Design review of a minibinder against a DUF3168 domain-containing protein

The binder covered a patch of strands and adjoining loops on a DUF3168 domain-containing protein from Streptosporangiaceae, a surface where exposed leucines lay among polar and acidic side chains. All structures and binding effects described here were predicted by computation, and none is an experimental result.

Target sequence: MSWTTDILTAIAVRLHVQGVGRWIPPGTGTYQPADIAILLGRLPSTPDRAIALAAYGVDQFADDPVNTDGTQAVQLRIRGTTDPRVADAIADACFDALQGWQAPQAGILLCTRRINAPMGVDGNNRWERADSYHLNVHRPTTLRPG

Starting binder, 66 residues: DYERFKRMTARRKFFYLLRAIQRAAERNPAIPDEARRRFQLAVNRGRGDSRALDRAYLELERYFLR

Predicted structure:
Amino acid sequence: MSWTTDILTAIAVRLHVQGVGRWIPPGTGTYQPADIAILLGRLPSTPDRAIALAAYGVDQFADDPVNTDGTQAVQLRIRGTTDPRVADAIADACFDALQGWQAPQAGILLCTRRINAPMGVDGNNRWERADSYHLNVHRPTTLRPG
Amino acid sequence: DYERFKRMTARRKFFYLLRAIQRAAERNPAIPDEARRRFQLAVNRGRGDSRALDRAYLELERYFLR
Repeated sequence: MSWTTDILTAIAVRLHVQGVGRWIPPGTGTYQPADIAILLGRLPSTPDRAIALAAYGVDQFADDPVNTDGTQAVQLRIRGTTDPRVADAIADACFDALQGWQAPQAGILLCTRRINAPMGVDGNNRWERADSYHLNVHRPTTLRPG
Repeated sequence: DYERFKRMTARRKFFYLLRAIQRAAERNPAIPDEARRRFQLAVNRGRGDSRALDRAYLELERYFLR
């Protein structure tokens, strides 16, 4: 069980519950063409509309002998259709669901968008974005349980 | 205790206040979401600014903790 996977899953579930897209836990089903697929890792070949979640930028966990607070960066790779407004609308829905969000059970104290970047089109002429969210987190560990 | 809080680094103050807001909201569901978000915004705006975080502590204490 991975803390990083738990954080990304909390975001995926939040987006699902808020109606931004559909989260299907790996190995429990398949996405339909009409879905906005929420996934961990990389954008799939199908469906067209998708949100891929990836963690990065972890130097914000400065060591403290007692506390385990820090900032986890998460990239949302958002893809729409050949219409550029689709990816933008999905990105806006993600922002509406995530800006200012907290999730006590996942240790998420605050979620804020820091970067919103269009990325042009992929090889199938589908528009993409890379939006970056920072999660301020409380992450207890064996040696820093506080 | 405000005096103990003031001696924290700006980084520790920031996370302390975010945790305090979350705990207060959990303890008292009657607190409006708008108030929680207003304090979260104030704390986020004060990131890296120890004096701004001191002021946020005092406002939080008056509102949530009495």

In the starting model, the binder's second helix laid Phe14, Phe15 and Leu18 around target Asn136, with Leu18 also covering target Leu109 and Leu110. Binder Arg11 and Arg19 engaged target Asp69, while Gln40 and Asn44 on the binder's third helix rested against target Leu110.

1. Leucine in place of Arg11 and tyrosine in place of Arg19, both on the second helix, were disfavored by the calculation relative to the start. Arg11 had hydrogen-bonded to the backbone of target Gln60 and Asp69, and Arg19 had formed a salt bridge with that aspartate. The variant could not be placed reliably, but removing positive charge beside an acidic residue was a plausible cause.

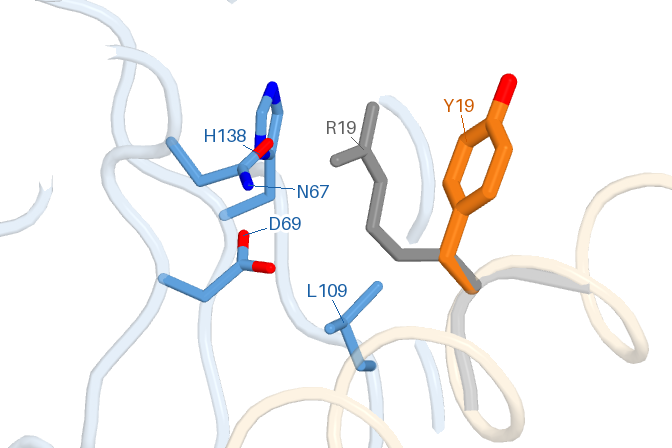
Tyrosine in place of Arg19 near target Asp69, Leu109 and His138, with the old side chain gray, the new one orange and target residues blue. These views use one predicted model apiece and draw its polar contacts as dashes; the text goes by what most predictions agree on, which may be fewer bonds.

2. Arginine in place of Leu18, with lysine in place of Gln22, was also disfavored against the start. On the second helix, Leu18 had covered the target's leucine pair and Gln22 had hydrogen-bonded to target Gln102. No dependable complex emerged, perhaps because a charged side chain suited the nonpolar patch poorly, though neither mutation was tested alone.

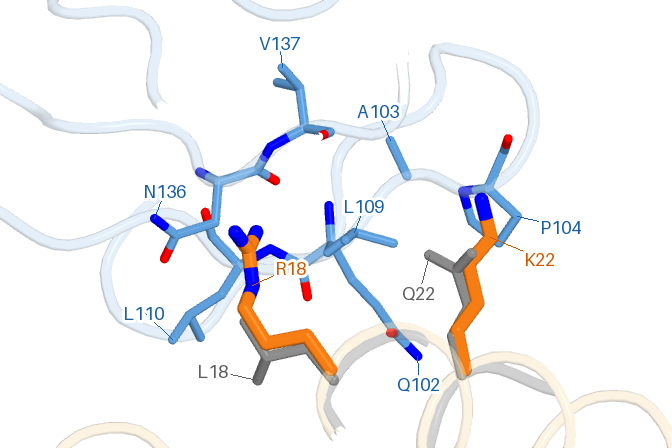
Arginine in place of Leu18 and lysine in place of Gln22, with target Gln102, Pro104, Leu109 and Leu110.

3. Alanine in place of Gln22 and leucine in place of Gln40 were favored, and this variant became the best design so far. Ala22 gave up hydrogen bonds to target Gln102 and the backbone of target Ile108 but still touched target Pro104. Target Gln102 now lay against binder Leu40 and bonded to the backbone of binder Leu18, while binder Arg19 gained a hydrogen bond to target His138. Together, the mutations may have let Gln102 settle between the binder's helices.

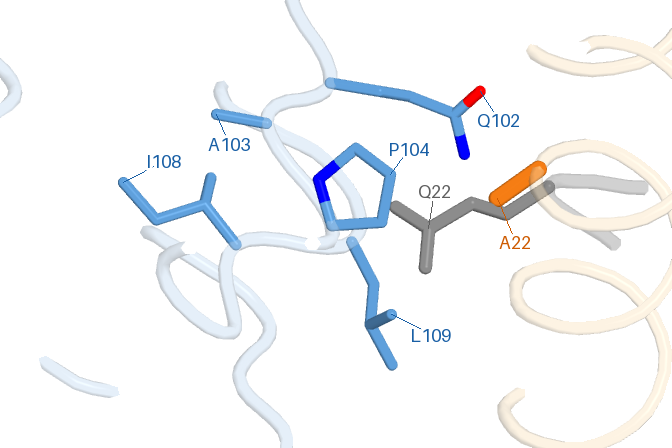
Alanine in place of Gln22, with target Gln102, Pro104 and Ile108.

4. Alanine in place of Glu34 was neither favored nor disfavored, and was not kept. Neither side chain made lasting contact with the target from this third-helix position, which probably explained the indifference.

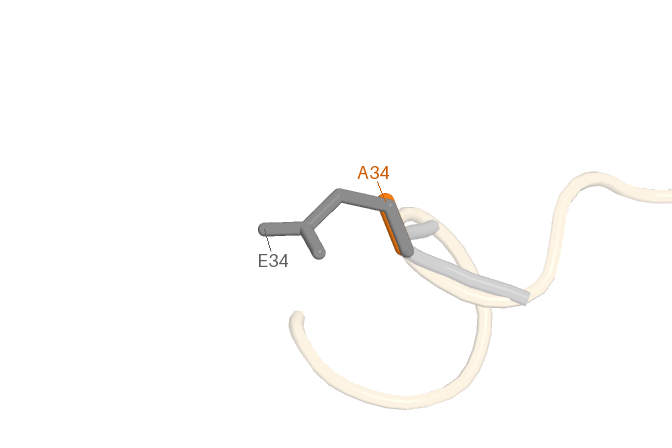
Alanine in place of Glu34, with no target residue near enough to show.

5. Tryptophan in place of Phe15 and serine in place of Ala22 were strongly disfavored. Phe15 had fitted against target Asp69, Gly70 and Asn136, and Ala22 against target Pro104. The variant's position on the target was uncertain. The larger ring may have overfilled the space above the glycine, although the serine could also have contributed.

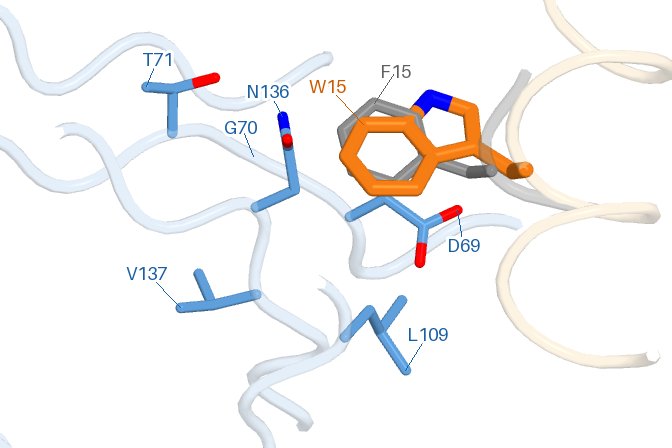
Tryptophan in place of Phe15, with target Asp69, Gly70 and Asn136.

6. Methionine in place of Ile21, on the second helix, was strongly favored by the calculation and carried forward. Both side chains only grazed target Gln102, so direct contact did not explain the gain. On the binder's third helix, Arg36, Arg37 and Leu41 newly met target Gln102, Gly100 and Gln99, respectively, while Leu40 left target Leu110. The flexible, unbranched methionine may have allowed that helix to lie closer to the target loop.

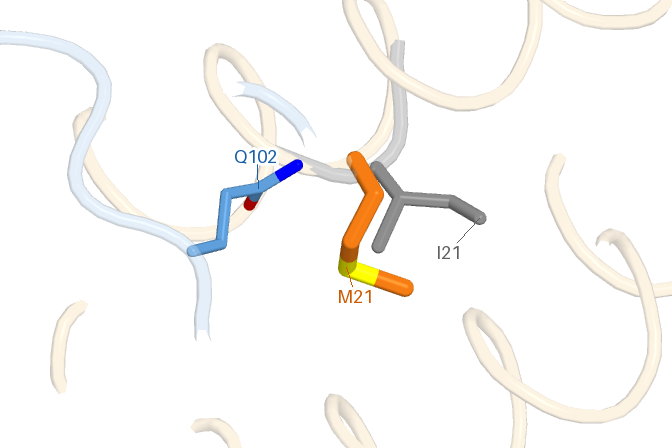
Methionine in place of Ile21, beside target Gln102.

7. Phenylalanine in place of Arg19, with lysine in place of Leu40, was heavily disfavored against the new best design so far. Arg19 had paired with target Asp69 and rested on target Asn67 and Leu109, while Leu40 had leaned on target Gln102. No trustworthy arrangement was predicted. Phenylalanine could not supply the salt bridge, a likely cost, but the lysine's share remained unknown.

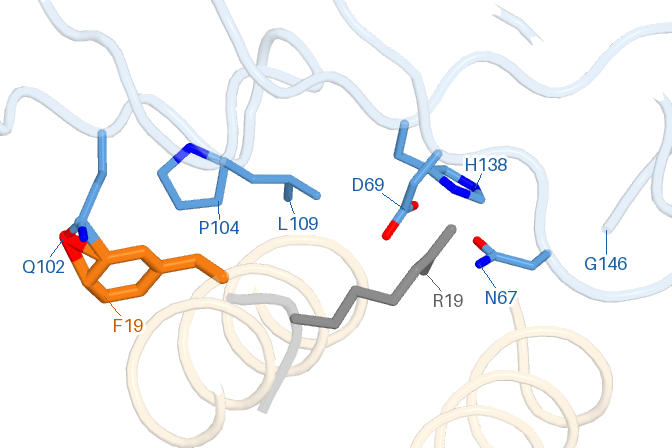
Phenylalanine in place of Arg19, with target Asn67, Asp69, Leu109 and His138.

8. Aspartate in place of Asn44 was strongly disfavored. The asparagine had sat against target Leu110, and the variant gave no reliable model of the complex. Because the two side chains are nearly the same shape, the penalty probably arose from putting a negative charge, which is costly to strip of water, beside a leucine.

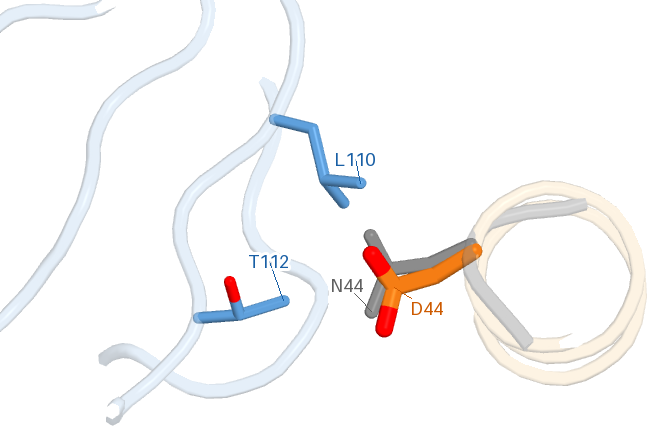
Aspartate in place of Asn44, with target Leu110 and Thr112.

9. Asparagine in place of Met21 and serine in place of Leu41 were disfavored by a wide margin. Met21 had brushed target Gln102, and Leu41 had covered target Gln99 and Gly100. The new contacts could not be determined. Smaller polar side chains may have weakened packing against the loop, within the binder, or both.

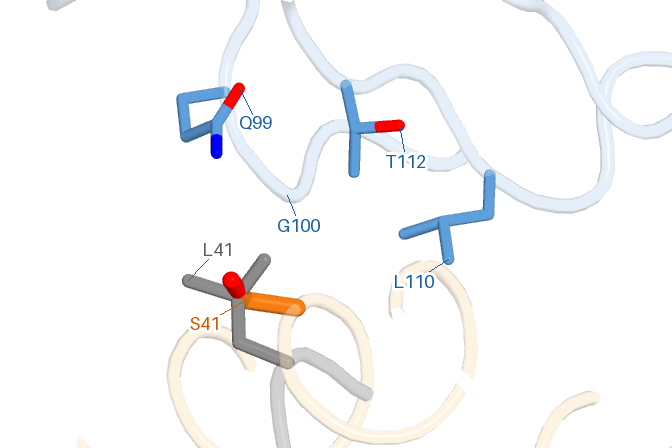
Serine in place of Leu41, with target Gln99, Gly100 and Leu110.

10. Leucine in place of Phe14 and asparagine in place of Phe15 made a variant that the calculation strongly disfavored. Leu14 scarcely reached target Asn136, on which Phe14 had rested. Asn15 hydrogen-bonded to target Asp69 but lost the ring's contacts with target Gly70 and Asn136, and binder Arg11 lost its bond to the target backbone. New contacts from binder Arg36 and Leu40 did not compensate, suggesting that broad aromatic coverage of the strands mattered more.

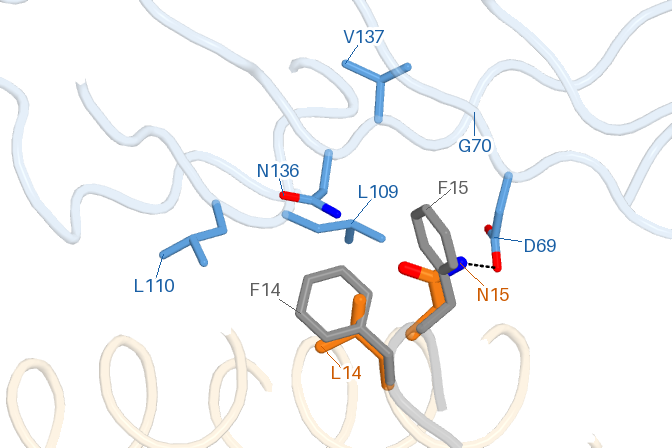
Leucine in place of Phe14 and asparagine in place of Phe15, with target Asp69, Gly70, Leu109 and Asn136.

11. Glutamate in place of Asp33 and serine in place of Ala42, both on the third helix, were favored and retained. Asp33 had made no stable contact, whereas the longer glutamate formed a salt bridge with target Arg14. Binder Phe14 also gained contact with target Leu110, and binder Arg37 bonded to the backbone of target Asp96. Position 42 had no persistent partner before or after, so the salt bridge was the likelier explanation, though it was not isolated.

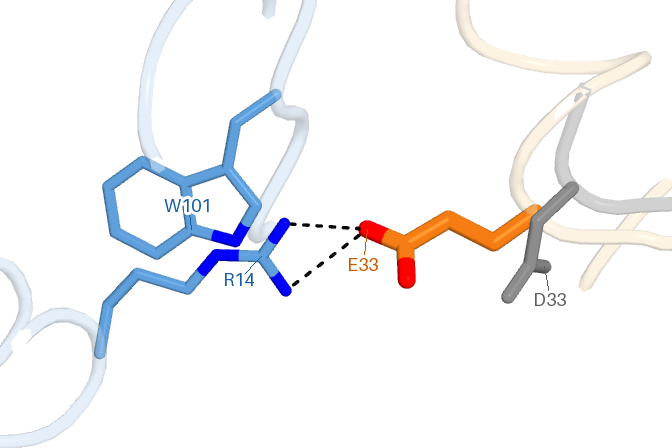
Glutamate in place of Asp33, with target Arg14 and Trp101.

12. Asparagine in place of Arg37 and glutamate in place of Leu41 were strongly disfavored against the updated best design so far. Despite lying near the like charge of target Arg14, Arg37 had bonded to the backbone of target Asp96 and Gln99. Asn37 only skimmed target Gly100, Glu41 lost the leucine's hold on the loop, and the salt bridge from binder Glu33 disappeared. A bridge gained between binder Arg12 and target Asp64 apparently could not offset the loosened third helix.

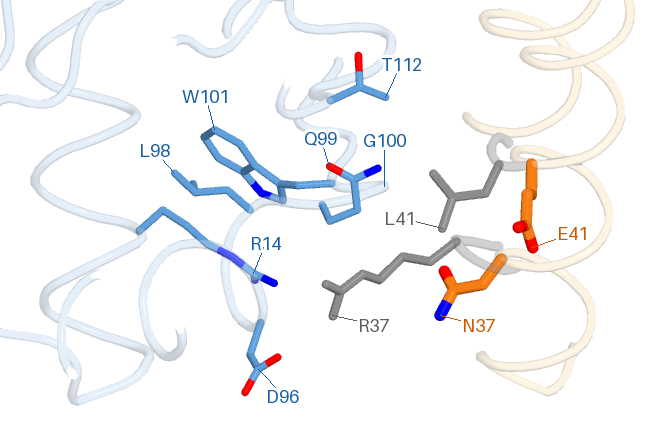
Asparagine in place of Arg37 and glutamate in place of Leu41, with target Arg14, Asp96, Gln99 and Gly100.

13. Glutamine in place of Arg19 was sharply disfavored. The arginine had bridged to target Asp69, lain along target Leu109 and hydrogen-bonded to target His138. Glutamine maintained none of this, the binder shifted, and its Arg11 lost the bond to the target backbone. This single mutation suggested a need for both length and positive charge, consistent with the tyrosine and phenylalanine variants.

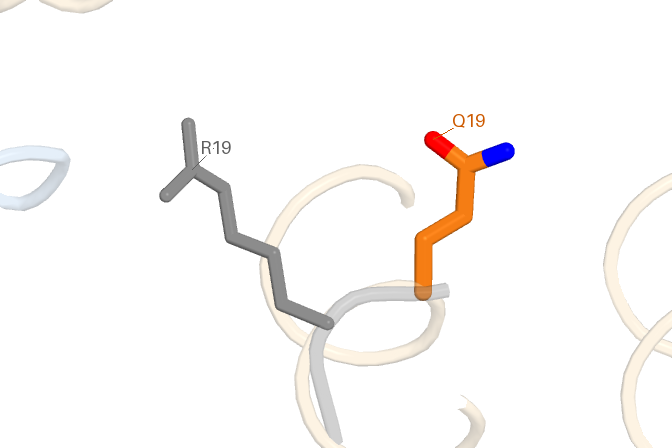
Glutamine in place of Arg19, with no target residue within drawing distance.

14. Lysine in place of Arg36 was strongly disfavored, although it preserved the charge. Arg36 had both pressed against and hydrogen-bonded to target Gln102, while lysine found no lasting partner. Binder Phe14, Ala22 and Glu33 lost contacts too. The site therefore seemed to depend on arginine's flat, hydrogen-bonding guanidinium group.

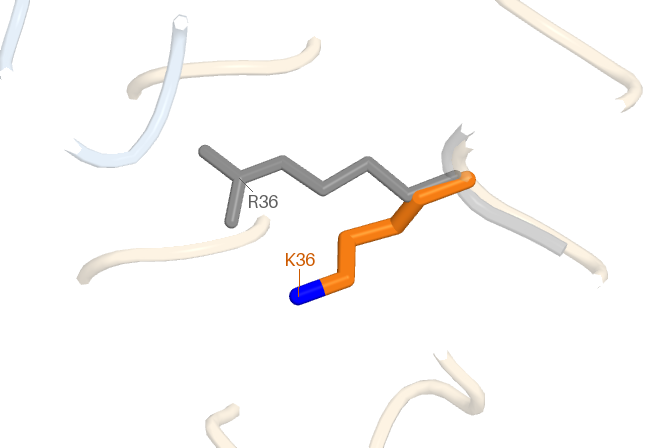
Lysine in place of Arg36, with no target residue close enough to appear.

15. Alanine in place of Tyr16 and glutamine in place of Asn44 were heavily disfavored, and the complex could not be modelled with confidence. Tyr16, on the second helix, had made no regular target contact but may have supported the binder's fold. Alternatively, glutamine may have been too long for the asparagine's place against target Leu110.

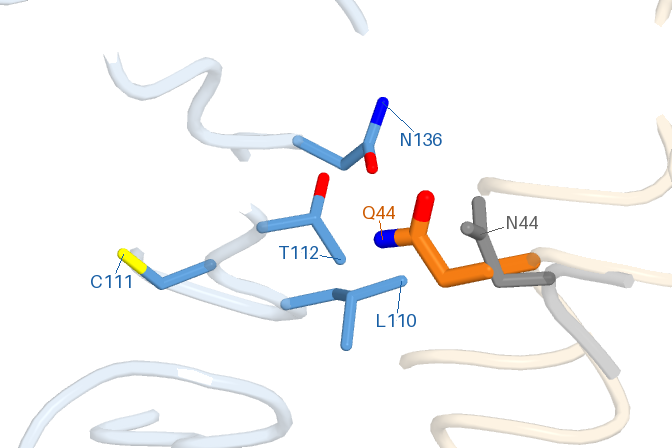
Glutamine in place of Asn44, with target Leu110, Thr112 and Asn136.

16. Arginine in place of Phe15 and tyrosine in place of Arg37 were strongly disfavored by the calculation. Arg15 touched target Asp69 without forming a salt bridge and gave up target Gly70, Leu109 and Asn136. Tyr37 lay along target Gly100, Trp101 and Gln102, bonding to the backbone of the last instead of target Asp96 and Gln99. Binder Arg11 and Arg19 also lost contacts. Poorer coverage of the strands was a plausible cause, but either mutation could have been responsible.

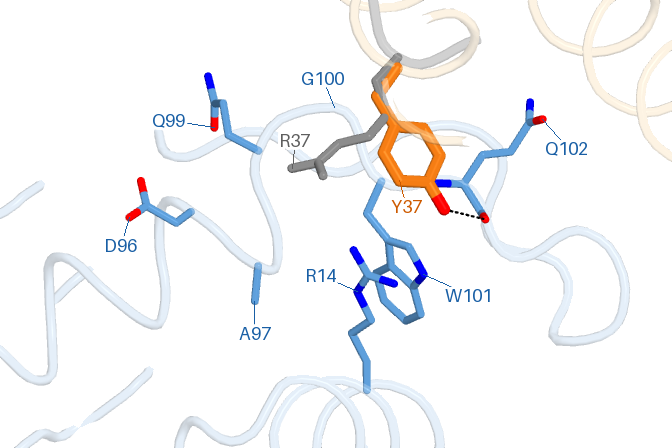
Tyrosine in place of Arg37, with target Asp96, Gly100, Trp101 and Gln102.

The best design overall was variant 11, which carried Met21, Ala22, Glu33, Leu40 and Ser42. The calculation favored it strongly over the start and predicted its interface with confidence.

Final binder: DYERFKRMTARRKFFYLLRAMARAAERNPAIPEEARRRFLLSVNRGRGDSRALDRAYLELERYFLR

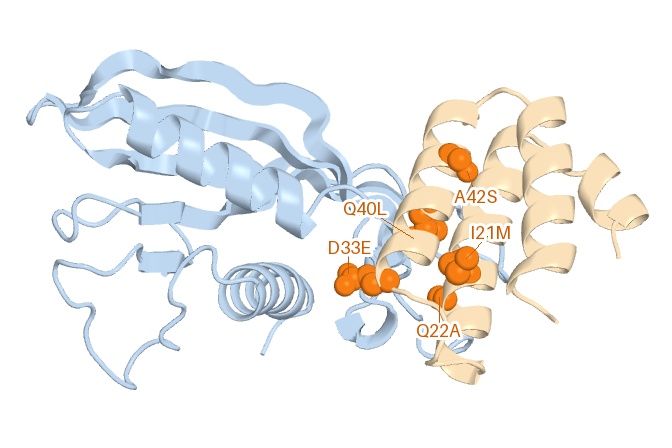
The final complex, with the target pale blue, the binder pale orange and side chains that differ from the start as orange spheres.

The predictions favored a binder that covered both the target's strands and its loop from Gln99 to Gln102. Over the strands, they favored phenylalanines at binder positions 14 and 15, leucine at 18 and neutral asparagine at 44, with arginines at 11 and 19 engaging target Asp69. Along the loop, they favored a small alanine at binder position 22, arginines at 36 and 37, and leucines at 40 and 41, supported by methionine at 21 and by a glutamate at 33 long enough to reach target Arg14.

The evidence was clearest for binder Arg19, Met21, Arg36 and Asn44, each tested by a single mutation; the other preferences rested on paired mutations and modelled contacts. The predictions argued against replacing Arg19 with a neutral residue, treating lysine as a substitute for Arg36, putting charge against the target's leucine pair, or exchanging the binder's interface phenylalanines and leucines for polar side chains.